Nanobody mutations against the Uup C-terminal domain

The nanobody covers a largely helical surface on the target, a bacterial ABC transporter Uup C-terminal domain-containing protein. Leucines and valines lie there among polar and charged side chains.

Target sequence: MERRTLEQLEAALDAVSRDLAPRVEELAQKSTEGALTPEEQREYAEIVRLNDRLSLLKLEAEEFWTMRAAS

Starting nanobody: EVQLVESGGGVVQPGGSLRLSCAASGYSFRYYTMYWYRQAAGIERELIASITLLGLTRYVKSVKGRFTISRDNSENTMYLQMNSLRAEDTGLYYCAKLVGPRLFSPIPSDSDYLYWGQGTLVTVSS

The predicted pose of the binder on its target:
């Protein structure tokens, strides 16, 4: 039951990641080649910030459910 | 092409310290979450630490407080400072990177998405 909520969050984040994947791949390749425009640099920076914020949310949710299961 | 090269392994006594390095090339290192895994003999590889693009870190319980992951984006290098080493820390240590552009992966999915280094051996003799 508790794990079901975590699985739903993970599935939602996986779906967002899949939707962004082609653009992230393009930006990462351009970054490796030094070919990002200033607009693309800002776009990638926003994606990086989103990644960290939602990664933190995912980790906090995981720790919450793990602590409850262990106790 | 992506290359990950671990170094810094060796033999130490219990309570000792080691610093591992992972030299990365062939991709835009600063834009990827990086991971440390370890594998003891007869056991599955286990994720032990991760560090995101902006420095958010995660550790498994068995190493939290003893190990510190860090990265130097200007040198394309990730580090694992291992303090208060124990016999159970013995194993091959690997750095890893996702193959594809997967977001929100402080804990990666399995093998389809990871490049691996060759590993560096850590032996903690009791």
């Amino acid at each position: 039951m508790e794990r079901r909520t975590l699985e739903q969050l993970e599935a939602a984040l996986d779906a967002v990641s899949r939707d962004l994947a082609p653009r992230v791949e393009e930006l990462a390749q351009k970054s490796t080649e030094g070919a990002l425009t200033p607009e693309e640099q800002r776009e990638y920076a926003e994606i990086v910030r989103l990644n960290d914020r939602l990664s933190l949310l995912k980790l906090e949710a995981e720790e919450f459910w793990t602590m409850r299961a262990a106790s | 092409e992506v290359q990950l090269v671990e170094s810094g392994g060796g033999v130490v006594q219990p309570g000792g310290s080691l610093r591992l390095s992972c030299a990365a090339s062939g991709y835009s290192f600063r834009y990827y979450t990086m991971y440390w895994y370890r594998q003891a003999a007869g056991i599955e590889r286990e994720l032990i630490a991760s560090i995101t693009l902006l420095g958010l870190t995660r550790y498994v319980k068995s190493v939290k407080g003893r190990f510190t992951i860090s990265r130097d984006n200007s040198e394309n290098t990730m580090y694992l400072q291992m303090n208060s080493l124990r016999a159970e820390d013995t194993g091959l240590y690997y750095c890893a990177k996702l193959v594809g552009p997967r977001l929100f992966s402080p804990i990666p999915s399995d093998s389809d998405y990871l490049y691996w280094g060759q590993g560096t051996l850590v032996t903690v003799s009791s």

All structures and binding effects here are predicted by computer, not measured. Each design is ranked against the parent sequence, the best one up to that point. Numbering runs sequentially along each chain, not by an antibody scheme, and residues belong to the binder unless marked as the target's.

1. Relative to the starting sequence, would Tyr31 to Gly, Leu56 to Phe and Pro101 to Gln be expected to raise or lower binding? Lower it, most likely. In the parent, Tyr31 of CDR1 rests on target Tyr44 and Val48, Leu56 of CDR2 on target Ser55, Leu56 and Leu59, and Pro101 of CDR3 on target Ala21, Val24 and Glu25. The variant has no reliable pose, and no single mutation can be blamed.

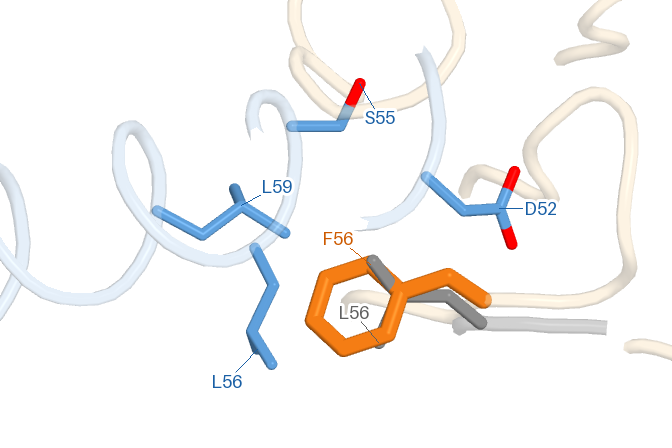
Leu56 to Phe is overlaid on the parent's pose, with the old side chain gray, the new one orange and target Asp52, Ser55, Leu56 and Leu59 blue. The close-ups each come from a single predicted structure, whose polar contacts are dashed; some don't hold up in repeat predictions, and the text doesn't count them.

2. Suppose Leu56 to Val is introduced alone. What happens to binding? It is predicted to weaken. The shorter valine may not reach across target Ser55, Leu56 and Leu59 as leucine does, though there is no dependable structure to confirm this.

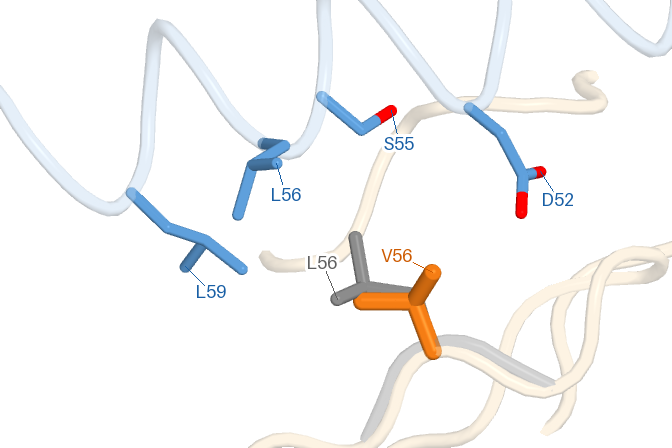
Leu56 to Val is overlaid on the parent's pose beside target Ser55, Leu56 and Leu59.

3. After Phe104 to Tyr, does the nanobody bind more or less avidly? Less avidly, the prediction suggests. This CDR3 ring nestles among target Leu13, Val16, Ser17, Leu50, Asn51 and Leu54. An added hydroxyl plausibly suits that mostly nonpolar pocket poorly, but the tyrosine's placement is uncertain.

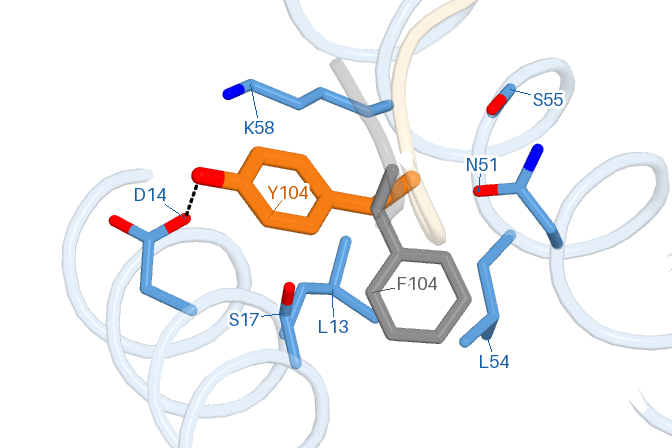
Phe104 to Tyr is shown with target Leu13, Ser17, Asn51 and Leu54.

4. Would Ser28 to Tyr, Arg58 to Lys and Pro106 to Trp be expected to raise or lower binding? Most likely lower it. Ser28 in CDR1 hydrogen-bonds to target Ser31, while Arg58 in CDR2 and Pro106 in CDR3 both touch target Leu59. Two bulky rings may crowd these sites, although the variant cannot be placed with confidence and the three effects cannot be separated.

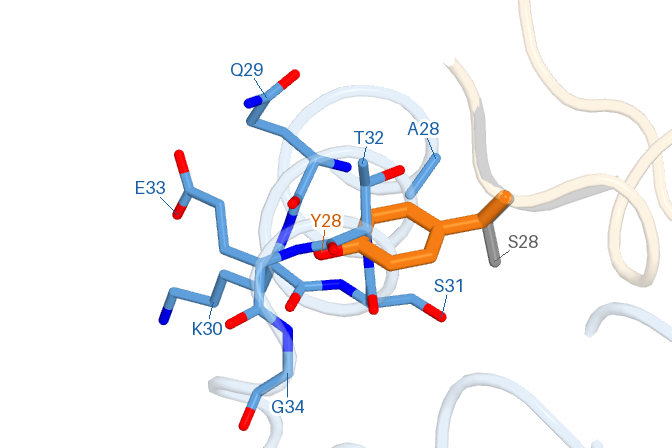
Ser28 to Tyr is superimposed on the parent's pose near target Ser31 and Thr32.

5. Suppose the binder takes Ser28 to Pro, Tyr31 to Phe and Pro106 to Phe. What becomes of its binding? It is expected to weaken. Proline lacks the hydroxyl that Ser28 offers target Ser31, and phenylalanine adds bulk where Pro106 meets target Ser55 and Leu59. Either could matter, as could losing the Tyr31 hydroxyl, but no trustworthy pose emerges.

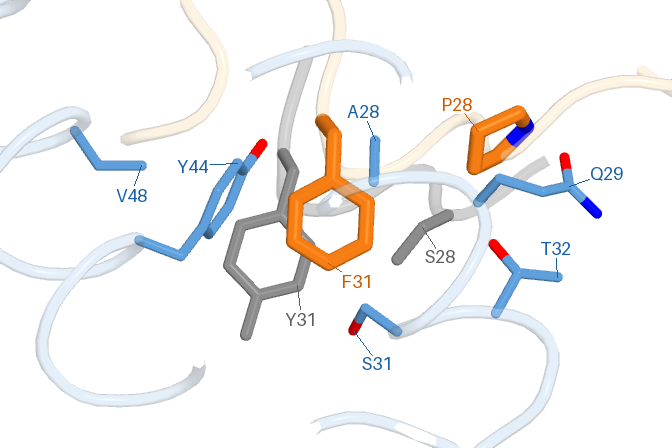
Tyr31 to Phe and Ser28 to Pro appear with target Ser31, Thr32, Tyr44 and Val48.

6. After Leu53 to Pro, Leu56 to Val and Gly100 to Arg, is binding more or less avid? Far more avid, by prediction, and this design becomes the parent sequence. Pro53 keeps leucine's contact with target Val48, and Val56 trades target Leu59 for target Asp52, which also gains a hydrogen bond from the Gly55 backbone. Arg100 reaches target Glu25, where glycine had no steady partner, while contacts with target Ala21 and Ala28 lapse. Proline may set the shape of CDR2, and arginine complements an acidic neighbor. Since Val56 alone fares worse, the gain presumably depends on one or both of its companions.

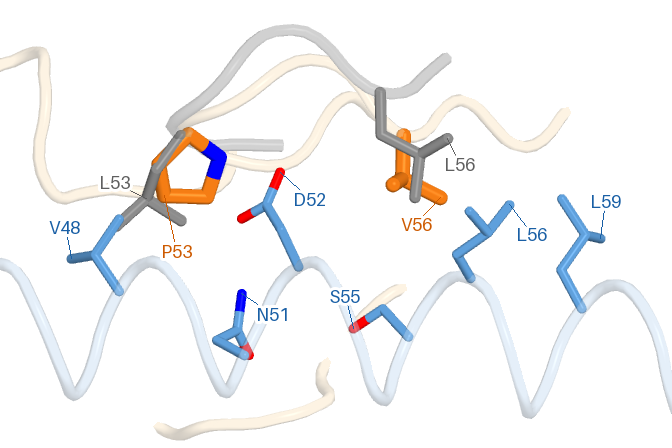
Leu56 to Val and Leu53 to Pro are shown with target Val48, Asp52, Ser55 and Leu56.

7. Relative to this parent, would Tyr31 to Thr be expected to raise or lower binding? Raise it, most likely, and the mutation is carried forward. Threonine gives up the ring's contact with target Ser31 but still lies against target Tyr44 and Val48, and it adds a hydrogen bond to that tyrosine. Its methyl and hydroxyl groups seem well matched to this partly polar patch. Elsewhere, Tyr32 regains target Ala28 and Arg58 regains target Leu59.

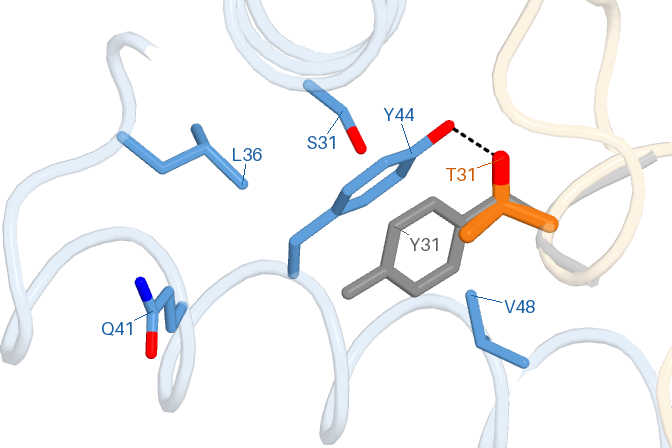
Tyr31 to Thr is shown with target Ser31, Tyr44 and Val48.

8. Suppose Leu103 to Gly is introduced. What happens to binding? It is predicted to weaken sharply. This CDR3 leucine fills the space among target Ser17, Leu20, Val24, Ile47 and Asn51. Glycine would presumably leave a cavity and loosen the loop, and the variant has no reliable pose.

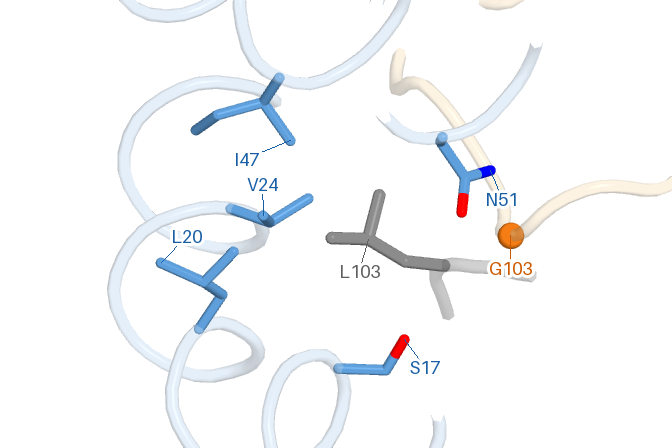
Leu103 to Gly is shown with target Leu20, Val24 and Ile47.

9. After Leu103 to Val, does the nanobody bind more or less avidly? Less avidly, the modelling suggests. Valine retains the backbone hydrogen bond to target Ser17 and still touches target Asn51, but it falls short of target Leu20, Val24 and Ile47. Phe104 also loses target Leu50. The site apparently needs reach as well as hydrophobicity.

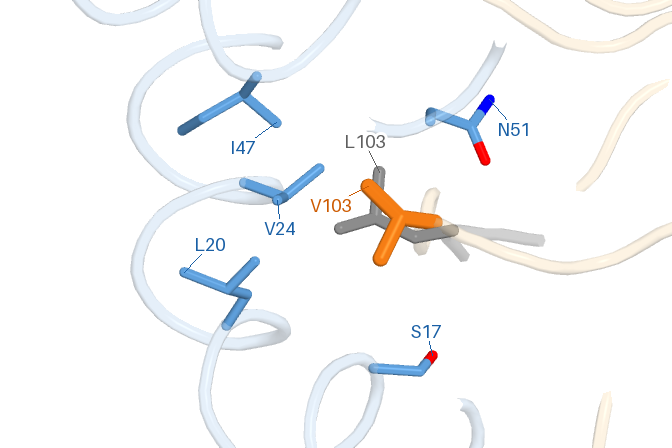
Leu103 to Val appears with target Ser17, Leu20, Val24, Ile47 and Asn51.

10. Would Val56 to Tyr be expected to raise or lower binding? Lower it, most likely. Both side chains lie against target Asp52 and Leu56, so the contacts do not explain the decline.

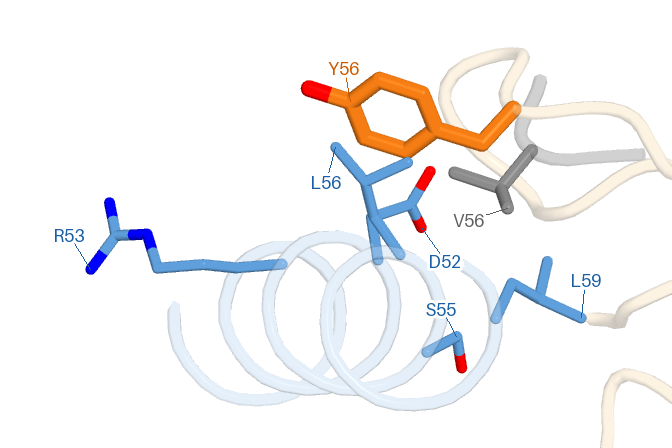
Val56 to Tyr is shown beside target Asp52 and Leu56.

11. Suppose the mutation is Thr52 to Asn. How does binding respond? It is predicted to fall steeply. Thr52 in CDR2 hydrogen-bonds to target Asp52. Asparagine can also donate hydrogen bonds, but its longer, flat amide may not fit the same geometry. Its own contacts cannot be assigned with confidence.

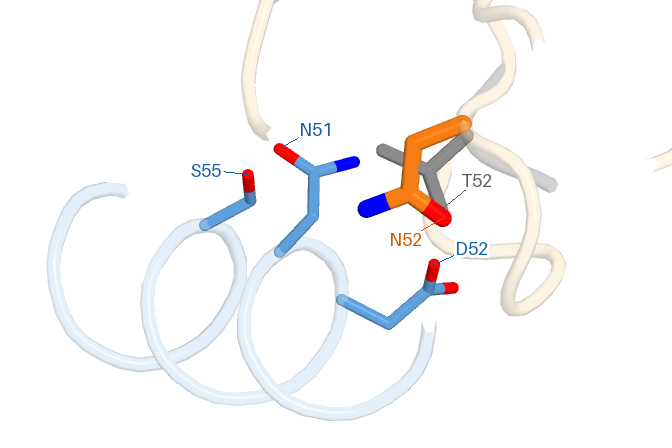
Thr52 to Asn is overlaid on the parent's pose near target Asn51, Asp52 and Ser55.

12. After Tyr27 to Gly, Thr31 to Met and Arg58 to Gly, is binding more or less avid? Much less avid, as computed. Met31 touches target Ala28 and Tyr44 but loses threonine's hydrogen bond and its contact with target Val48. Gly58 scarcely reaches target Leu59, and Ser28 lets go of target Ser31. Position 27 only grazes target Thr32 either way. New Pro106 contacts with target Ser55 and Lys58 apparently cannot offset the combined losses.

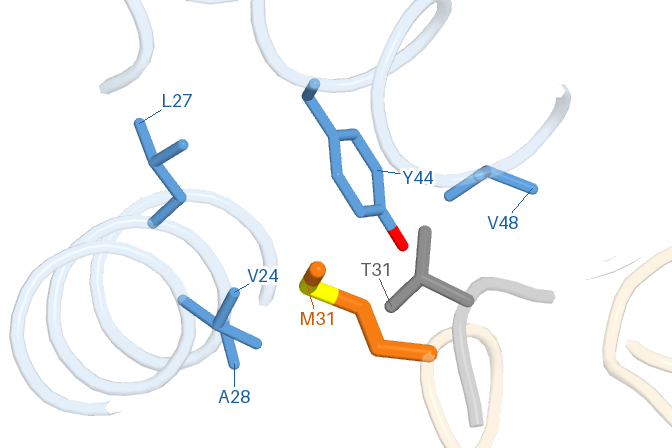
Thr31 to Met is shown with target Ala28, Tyr44 and Val48.

13. Relative to the parent sequence, would Arg58 to Tyr be expected to raise or lower binding? Raise it, most likely, and the mutation is kept. Both residues lean on target Leu59, and Pro106 now also meets target Ser55. An aromatic ring may cover that leucine better than a flexible, charged chain does.

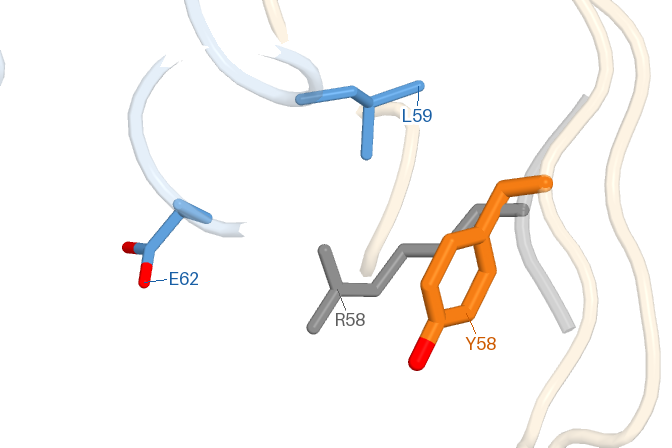
Arg58 to Tyr appears beside target Leu59 and Glu62.

14. Suppose Tyr27 to Arg, Arg100 to Tyr and Leu103 to Ile come together. What happens to binding? It is expected to weaken greatly. In the parent, Arg100 forms a salt bridge with target Glu25, which tyrosine cannot reproduce. Isoleucine branches earlier than leucine and may fit less well among target Leu20, Val24 and Ile47, while Tyr27 has little contact to lose. Without a dependable pose or separate tests, the cause stays open.

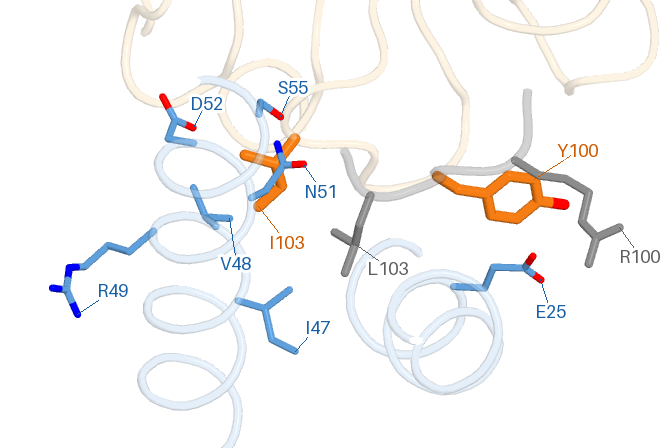
Leu103 to Ile and Arg100 to Tyr are overlaid on the parent's pose with target Glu25, Ile47 and Asn51.

15. After Tyr27 to Phe, does the nanobody bind more or less avidly? Apparently neither; predicted binding is about the same, and the parent stays. Either ring only brushes target Thr32, so the hydroxyl seems to contribute little.

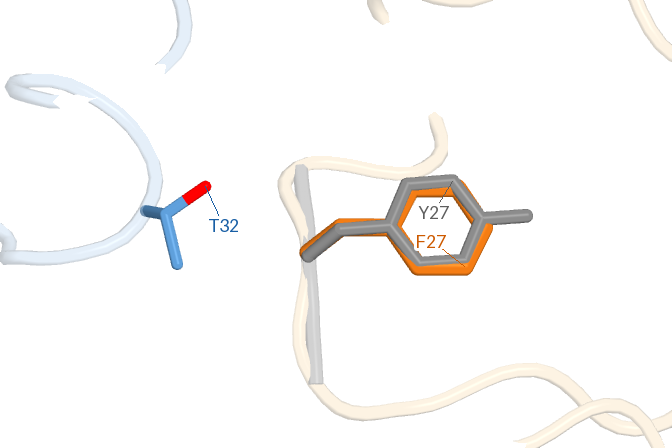
Tyr27 to Phe is shown with target Thr32.

16. Would Thr52 to Ile, Arg100 to Tyr and Phe104 to Tyr be expected to raise or lower binding? Lower it, most likely, and by a wide margin. The mutations remove the hydroxyl that bonds to target Asp52 and the charge that pairs with target Glu25, and they repeat the unfavorable change of design 3. Each may contribute, but the variant cannot be placed reliably.

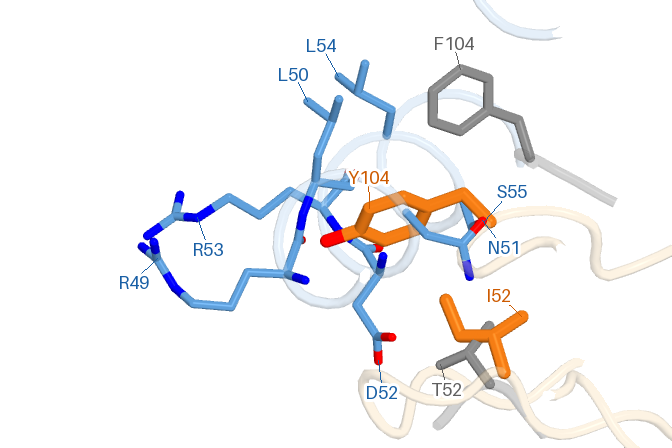
Phe104 to Tyr and Thr52 to Ile are superimposed on the parent's pose with target Leu50, Asn51, Asp52 and Leu54.

Design 13 ranks best overall and is predicted to bind far better than the start, with a confidently modelled interface. It carries Tyr31 to Thr, Leu53 to Pro, Leu56 to Val, Arg58 to Tyr and Gly100 to Arg.

Its sequence: EVQLVESGGGVVQPGGSLRLSCAASGYSFRTYTMYWYRQAAGIERELIASITPLGVTYYVKSVKGRFTISRDNSENTMYLQMNSLRAEDTGLYYCAKLVRPRLFSPIPSDSDYLYWGQGTLVTVSS

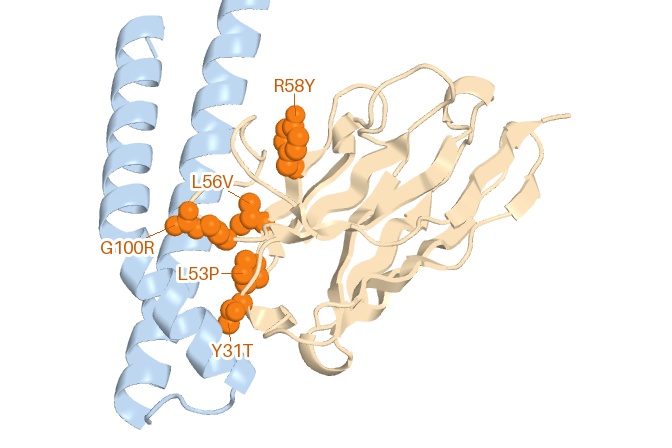
The whole final complex shows the target in pale blue, the binder in pale orange and the side chains that differ from the start as orange spheres.

Against this target, the predictions favor a hydrophobic CDR3 anchor, with Leu103 reaching target Leu20, Val24 and Ile47, and Phe104 seated among target Leu13, Val16, Leu50 and Leu54. Around it they favor small hydroxyl side chains: Ser28 for target Ser31, Thr31 for target Tyr44 and Thr52 for target Asp52. Tyrosine at 58 suits target Leu59. Pro53, Val56 and a positive Arg100 facing target Glu25 are supported only as a set, and position 27 accepts tyrosine or phenylalanine. The predictions argue against shortening Leu103, adding a hydroxyl to Phe104, replacing Thr52 with asparagine or enlarging Val56 to tyrosine.